Target, ribose 5-phosphate isomerase B: MASKIIAIACDHGGFGLKSTLVEELKKQGFDILDLGCNTTDSVDYPDYAYKLAQAIKDGQAERGIVVCGSGIGISIAVNRFPEVRCALIHDALGARMCREHNDANVIAFGDRMIGVATALDAMNVFLNTEFEGGRHARRVEKLSNPPV

Starting antibody Fv, with the heavy chain (HC) and light chain (LC) each numbered sequentially: VH: EVQLQESGPSLVKPSQTLSLTCSVTGDSINLRQLSWIRKFPGNKLEYMGYIRKKGDTVYHPSLKSRISITRDTSKNQHYLQLSSVTTEDTATYYCANSFLGYWGEGTLVTVSA VL: DIVLTQSPATLSVTPGDSVSLSCRASQSIYLMVHWYQQKSHESPRLLIKYADVLESGIPSRFSGSGSGTDFTLSINSVETEDFGMYFCQQSDNDTWTFGGGTKLEIK

All structures and outcomes here come from computer predictions, not laboratory measurements.

## Design 1: CDR-H3 and CDR-L1

What does HC F99S/LC L31R do to the starting design?

Prediction: Binding is much weaker. HC Phe99 originally packs against target Asp58 and Gln60, and LC Leu31 against target Asp47 and Lys51. The variant has no reliable pose. Both swaps remove hydrophobic surface, so either could be responsible. The starting design remains the baseline.

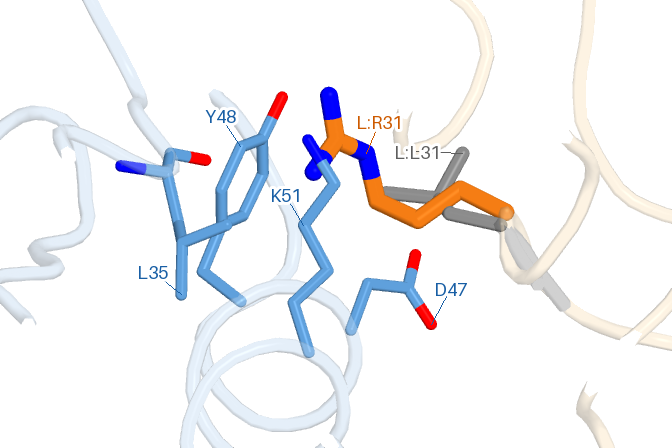
LC L31R overlaid on the earlier pose near target Asp47 and Lys51, with the old side chain gray, the new one orange and target residues blue. These views use one predicted model apiece and draw its polar contacts as dashes; only those that persist from model to model count as bonds in the text.

## Design 2: CDR-H3

How does HC F99R fare alone?

Prediction: Affinity is far lower. Arginine might seem a good partner for target Asp58, but the model cannot place this variant confidently. The flat ring of HC Phe99 probably supplies packing that a flexible, charged side chain cannot, and it stays.

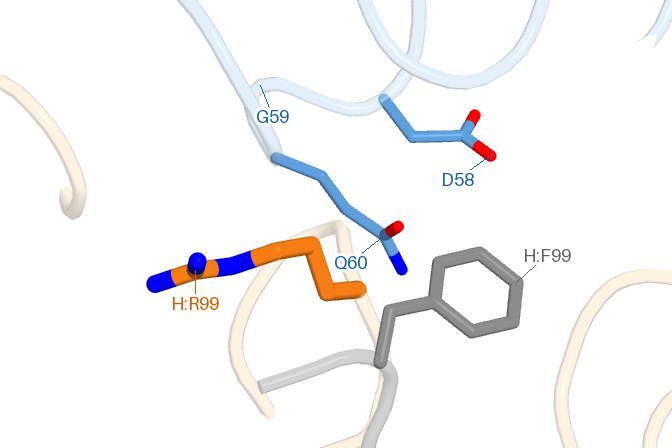
HC F99R with target Asp58, Gly59 and Gln60.

## Design 3: CDR-L2

What happens with LC Y50W?

Prediction: The antibody binds more tightly. Like tyrosine, tryptophan packs against target Leu35, Lys51, Gln54 and Gln60, and its backbone hydrogen-bonds to target Lys51. It also reaches target Ala55 and trades a hydrogen bond to target Gln60 for one to Gln54. The broader ring plausibly covers this partly hydrophobic patch better. This becomes the baseline.

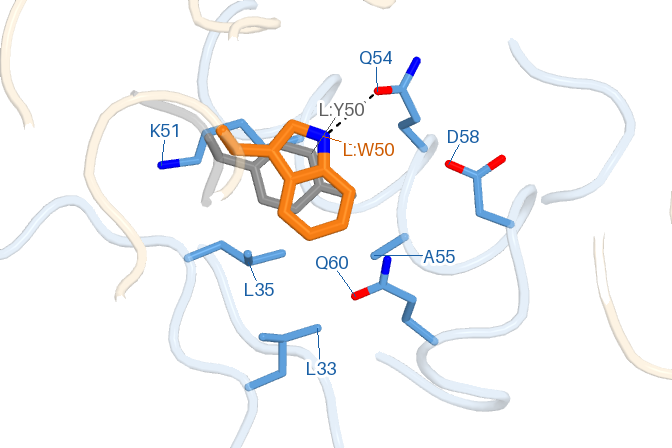
LC Y50W among target Leu35, Lys51, Gln54, Ala55 and Gln60.

## Design 4: CDR-H3, CDR-L1 and CDR-L2

What about HC F99I/L100S with LC L31H/W50F?

Prediction: The combination greatly impairs binding. HC Ile99 keeps its packing but loses the baseline's backbone hydrogen bond to target Gln60, which HC Ser100 only grazes where leucine packed. LC His31 gives up target Tyr48. LC Phe50 loses target Gln60 and the hydrogen bonds to target Lys51 and Gln54. With losses so widespread, no single swap can be blamed, and none is kept.

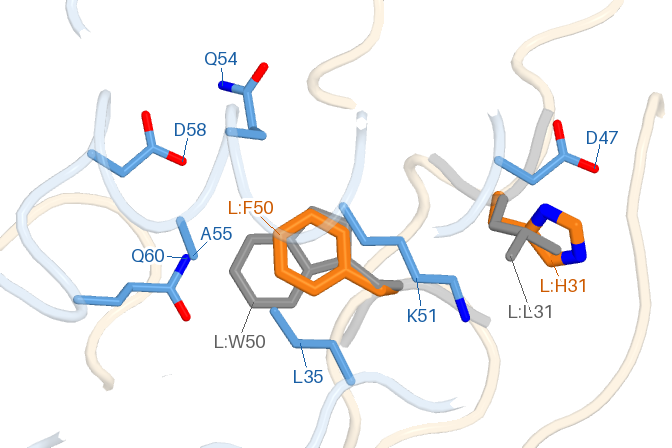
LC L31H/W50F with target Asp47, Lys51, Gln54 and Gln60.

## Design 5: CDR-H1

How does the baseline respond to HC Q33F?

Prediction: Affinity falls sharply. HC Gln33 only brushes target Asp58 in the baseline, and the phenylalanine variant has no dependable pose. So faint a contact does not explain the drop. Glutamine stays.

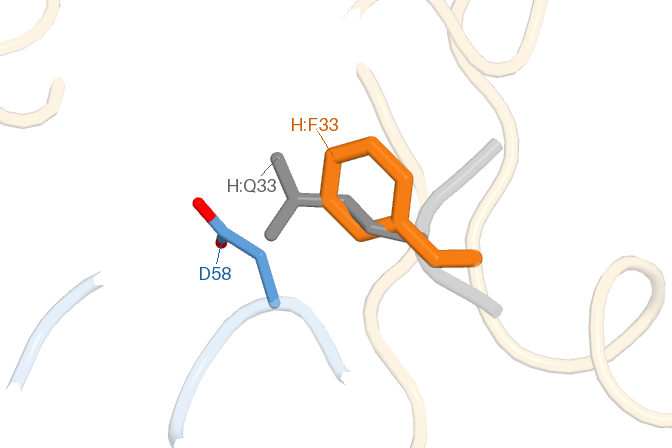
HC Q33F overlaid on the earlier pose beside target Asp58.

## Design 6: CDR-H1 and CDR-L2

What follows from HC Q33R/LC W50Y?

Prediction: Binding is weaker. HC Arg33 packs against target Asp58 and hydrogen-bonds to the backbone of target Lys57. LC Tyr50 gains hydrogen bonds to target Asp58 and the Ala55 backbone, but leaves target Gln60. Both it and LC Ser91 lose hydrogen bonds to target Gln54, which may outweigh the gains. The baseline is unchanged.

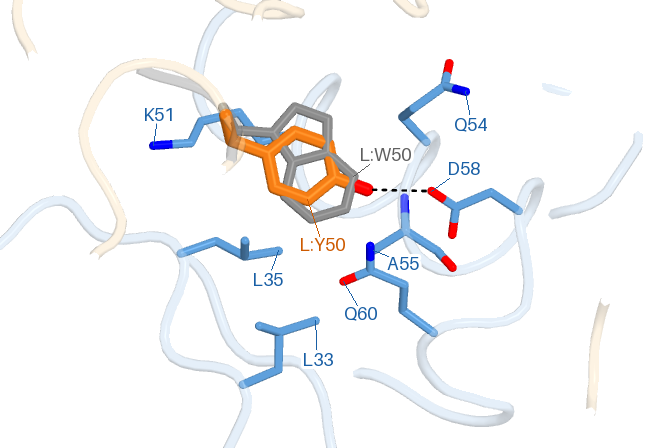
LC W50Y with target Gln54, Ala55, Asp58 and Gln60.

## Design 7: CDR-L2

What is the effect of LC V53I?

Prediction: This swap severely impairs binding. LC Val53 rests against target Leu35. Isoleucine adds just one carbon, yet the model finds no convincing pose, leaving the cause unclear. Valine is retained.

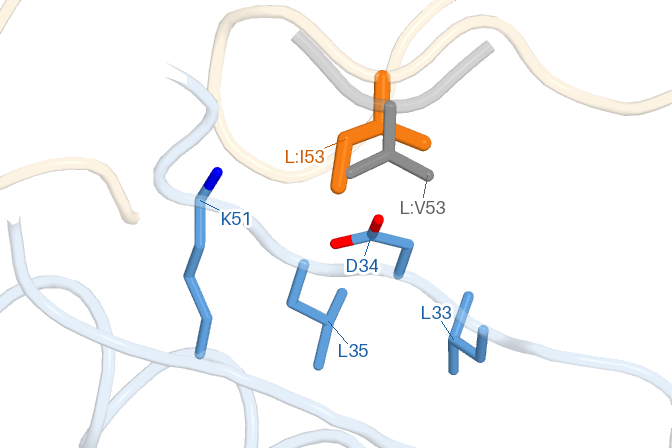
LC V53I near target Leu35 and Lys51.

## Design 8: CDR-H1

Where does HC R32N lead?

Prediction: Affinity is higher. HC Arg32 formed a salt bridge with target Glu62 in the starting design, but in the baseline it merely skims target Gly59. Asparagine makes no lasting target contact, so the contacts do not account for the gain. HC Asn32 joins the baseline.

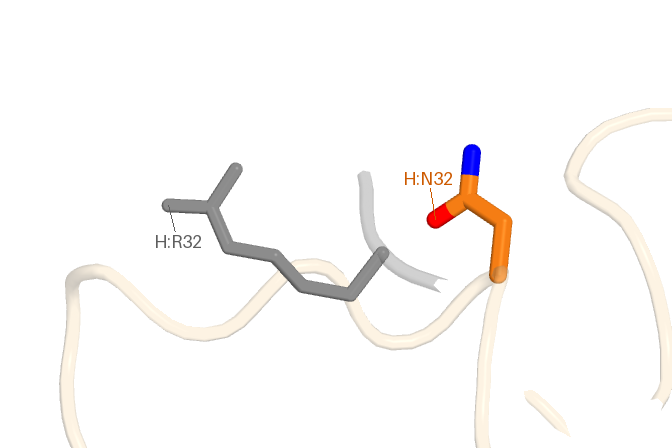
HC R32N, with the old binder overlaid on the new pose and no target residue close enough to draw.

## Design 9: CDR-H2

What does HC K53Y do?

Prediction: The antibody binds far more weakly, and its pose is uncertain. HC Lys53 has no stable target contact in the baseline. It did pair with target Glu62 at the start, so its positive charge may still matter. Lysine stays.

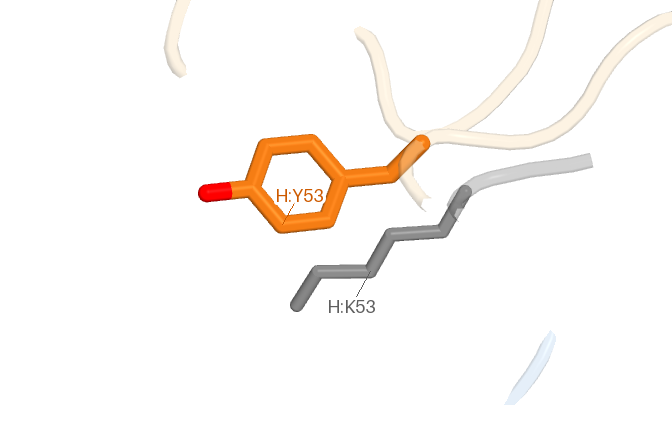
HC K53Y overlaid on the earlier pose, with no target residue near enough to show.

## Design 10: CDR-H2 and CDR-L3

How does HC Y50R/LC S91Y compare?

Prediction: Affinity is much lower. In the baseline, HC Tyr50 lightly touches target Lys57, while LC Ser91 hydrogen-bonds to target Gln54 through both backbone and side chain. The variant cannot be placed reliably. Arginine could repel the lysine, or tyrosine could crowd the glutamine, but the effects cannot be separated. Both swaps are dropped.

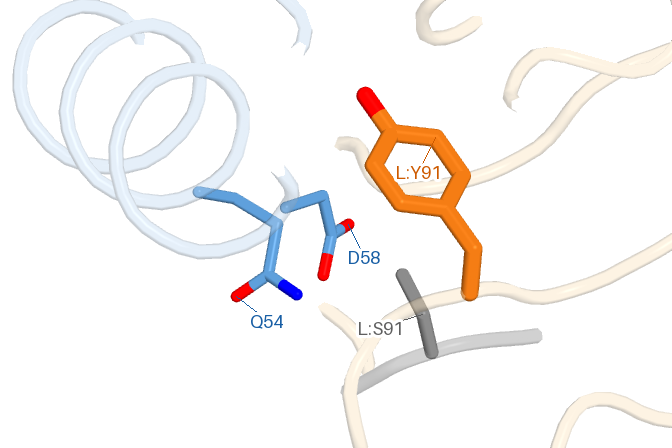
LC S91Y with target Gln54 and Asp58.

## Design 11: CDR-L2

What does LC V53I do now that HC Asn32 is present?

Prediction: Binding is again much weaker. This time there is a pose, with isoleucine packing against target Leu35 just as valine does. That preserved contact offers no explanation for the loss, and the baseline stands.

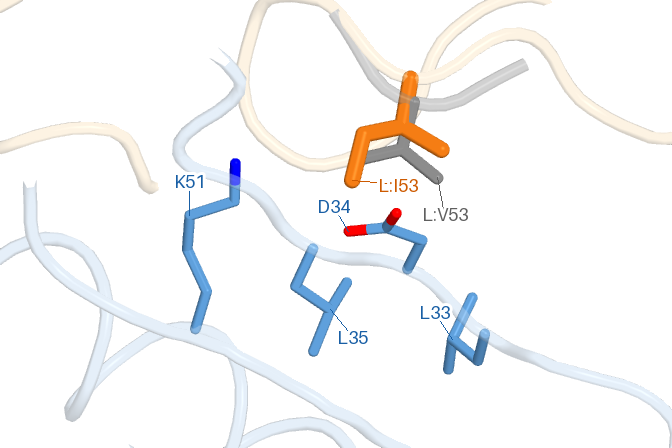
LC V53I alongside target Leu33, Asp34, Leu35 and Lys51.

## Design 12: Across the light chain

What comes of LC M32F/W50Y/V53I/S91N?

Prediction: Together, these swaps improve binding. The pose shifts. LC Phe32 keeps methionine's packing against target Tyr50 and Gln54. LC Tyr50 loses target Ala55 and hydrogen-bonds to target Gln60 instead of Gln54. LC Ile53 now reaches target Lys51 as well as Leu35. LC Asn91 keeps the backbone hydrogen bond to target Gln54, while its side chain bonds to target Asp58.

Elsewhere, HC Lys53 regains its salt bridge with target Glu62, LC Tyr30 hydrogen-bonds to target Asp47, and LC Trp96 packs against target Asp58, which HC Ser98 and Phe99 release. The shift may explain why isoleucine is now tolerated, though no swap can be credited individually. All four enter the baseline.

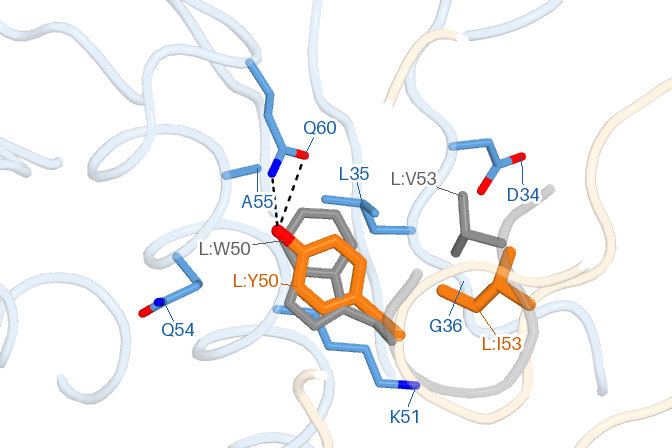
LC W50Y/V53I with target Leu35, Lys51, Gln54 and Gln60.

## Design 13: CDR-L1 and CDR-L3

What happens with LC Y30L/W96R?

Prediction: Affinity drops steeply, and no trustworthy pose emerges. The swaps remove the LC Trp96 ring from target Asp58, and the LC Tyr30 ring from target Asp47 and Tyr50. Leucine also cannot reproduce tyrosine's hydrogen bond to that Asp47. Either loss could matter, and the baseline keeps both aromatics.

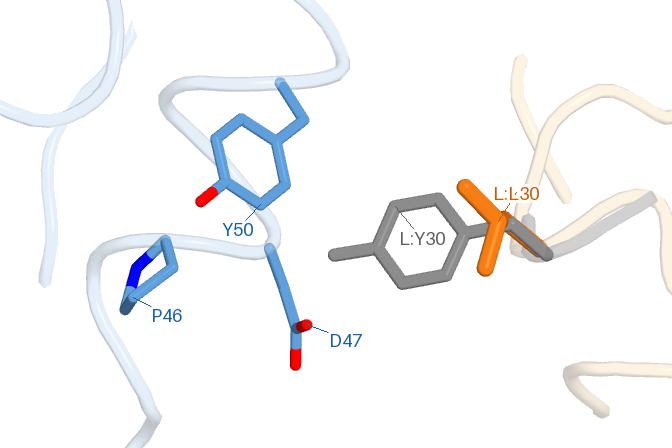
LC Y30L near target Pro46, Asp47 and Tyr50.

## Design 14: CDR-H1 and CDR-L3

How does HC Q33F/LC W96Y fare?

Prediction: The antibody binds more tightly. LC Tyr96 replaces tryptophan's packing against target Asp58 with a hydrogen bond, a natural pairing of hydroxyl and carboxylate. HC Phe33, like glutamine, only grazes target Asp58 and Gly59, and now Gln60 too. Farther away, HC Leu100 packs against target Leu33, HC Tyr102 hydrogen-bonds to target Asp31, and LC framework Lys49 bonds to the backbone of target Asp34.

HC Q33F was predicted to impair binding alone on an earlier baseline, so its effect seems to depend on context. Both swaps carry forward.

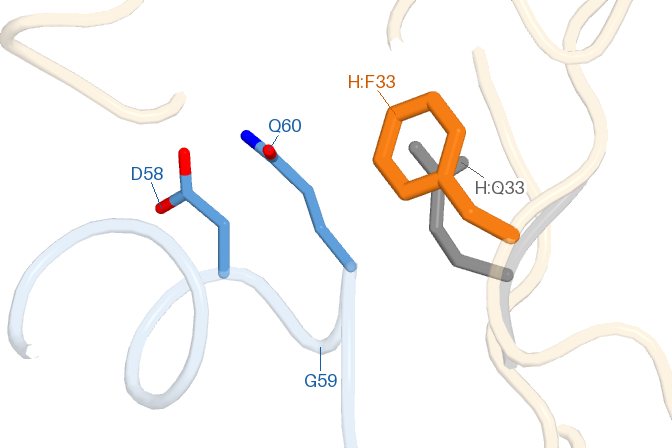
HC Q33F with target Asp58, Gly59 and Gln60.

## Design 15: CDR-L1

What does LC Y30F change?

Prediction: Affinity is lower. Phenylalanine still packs against target Asp47 and Tyr50 but lacks the hydroxyl that bonds to Asp47. The hydrogen bonds from HC Tyr102 and LC Lys49 also disappear, suggesting that the hydroxyl helps steady the wider interface. Tyrosine stays.

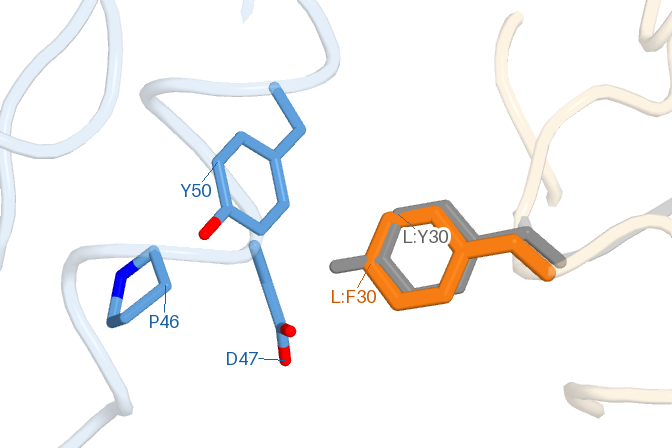
LC Y30F beside target Pro46, Asp47 and Tyr50.

## What this target wants

Design 14 is the best overall, with a confident modelled interface and far higher predicted affinity than the start. It carries HC R32N/Q33F and LC M32F/V53I/S91N/W96Y, with LC position 50 back at tyrosine.

Final sequence: VH: EVQLQESGPSLVKPSQTLSLTCSVTGDSINLNFLSWIRKFPGNKLEYMGYIRKKGDTVYHPSLKSRISITRDTSKNQHYLQLSSVTTEDTATYYCANSFLGYWGEGTLVTVSA VL: DIVLTQSPATLSVTPGDSVSLSCRASQSIYLFVHWYQQKSHESPRLLIKYADILESGIPSRFSGSGSGTDFTLSINSVETEDFGMYFCQQNDNDTYTFGGGTKLEIK

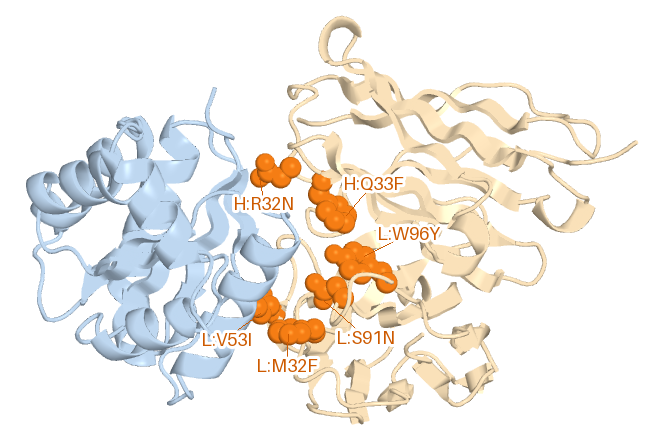
The final complex, with the target pale blue, the binder pale orange and side chains that differ from the start as orange spheres.

The predictions favor aromatic packing, supported by hydrogen bonds, along the target helix from Asp47 to Asp58 and its neighboring loops. LC position 50, against target Leu35, Lys51 and Gln54, suits tryptophan or tyrosine depending on its surroundings. LC Leu31, Phe32 and Ile53 pack nearby, while HC Phe99 covers target Gln60 and HC Leu100 meets target Ile5 and Leu33.

The target's acidic residues pair best in these models with hydrogen-bond donors: LC Tyr30 for Asp47, LC Asn91 and Tyr96 for Asp58, and HC Tyr102 for Asp31. Salt bridges join HC Lys53 to target Glu62 and LC Asp52 to target Lys51.

The predictions argue against replacing HC Phe99 or Lys53, removing the LC Tyr30 hydroxyl, or adding arginine simply because an aspartate is close. LC V53I and HC Q33F are favored only in combination with other swaps, so avoid treating them as independent gains.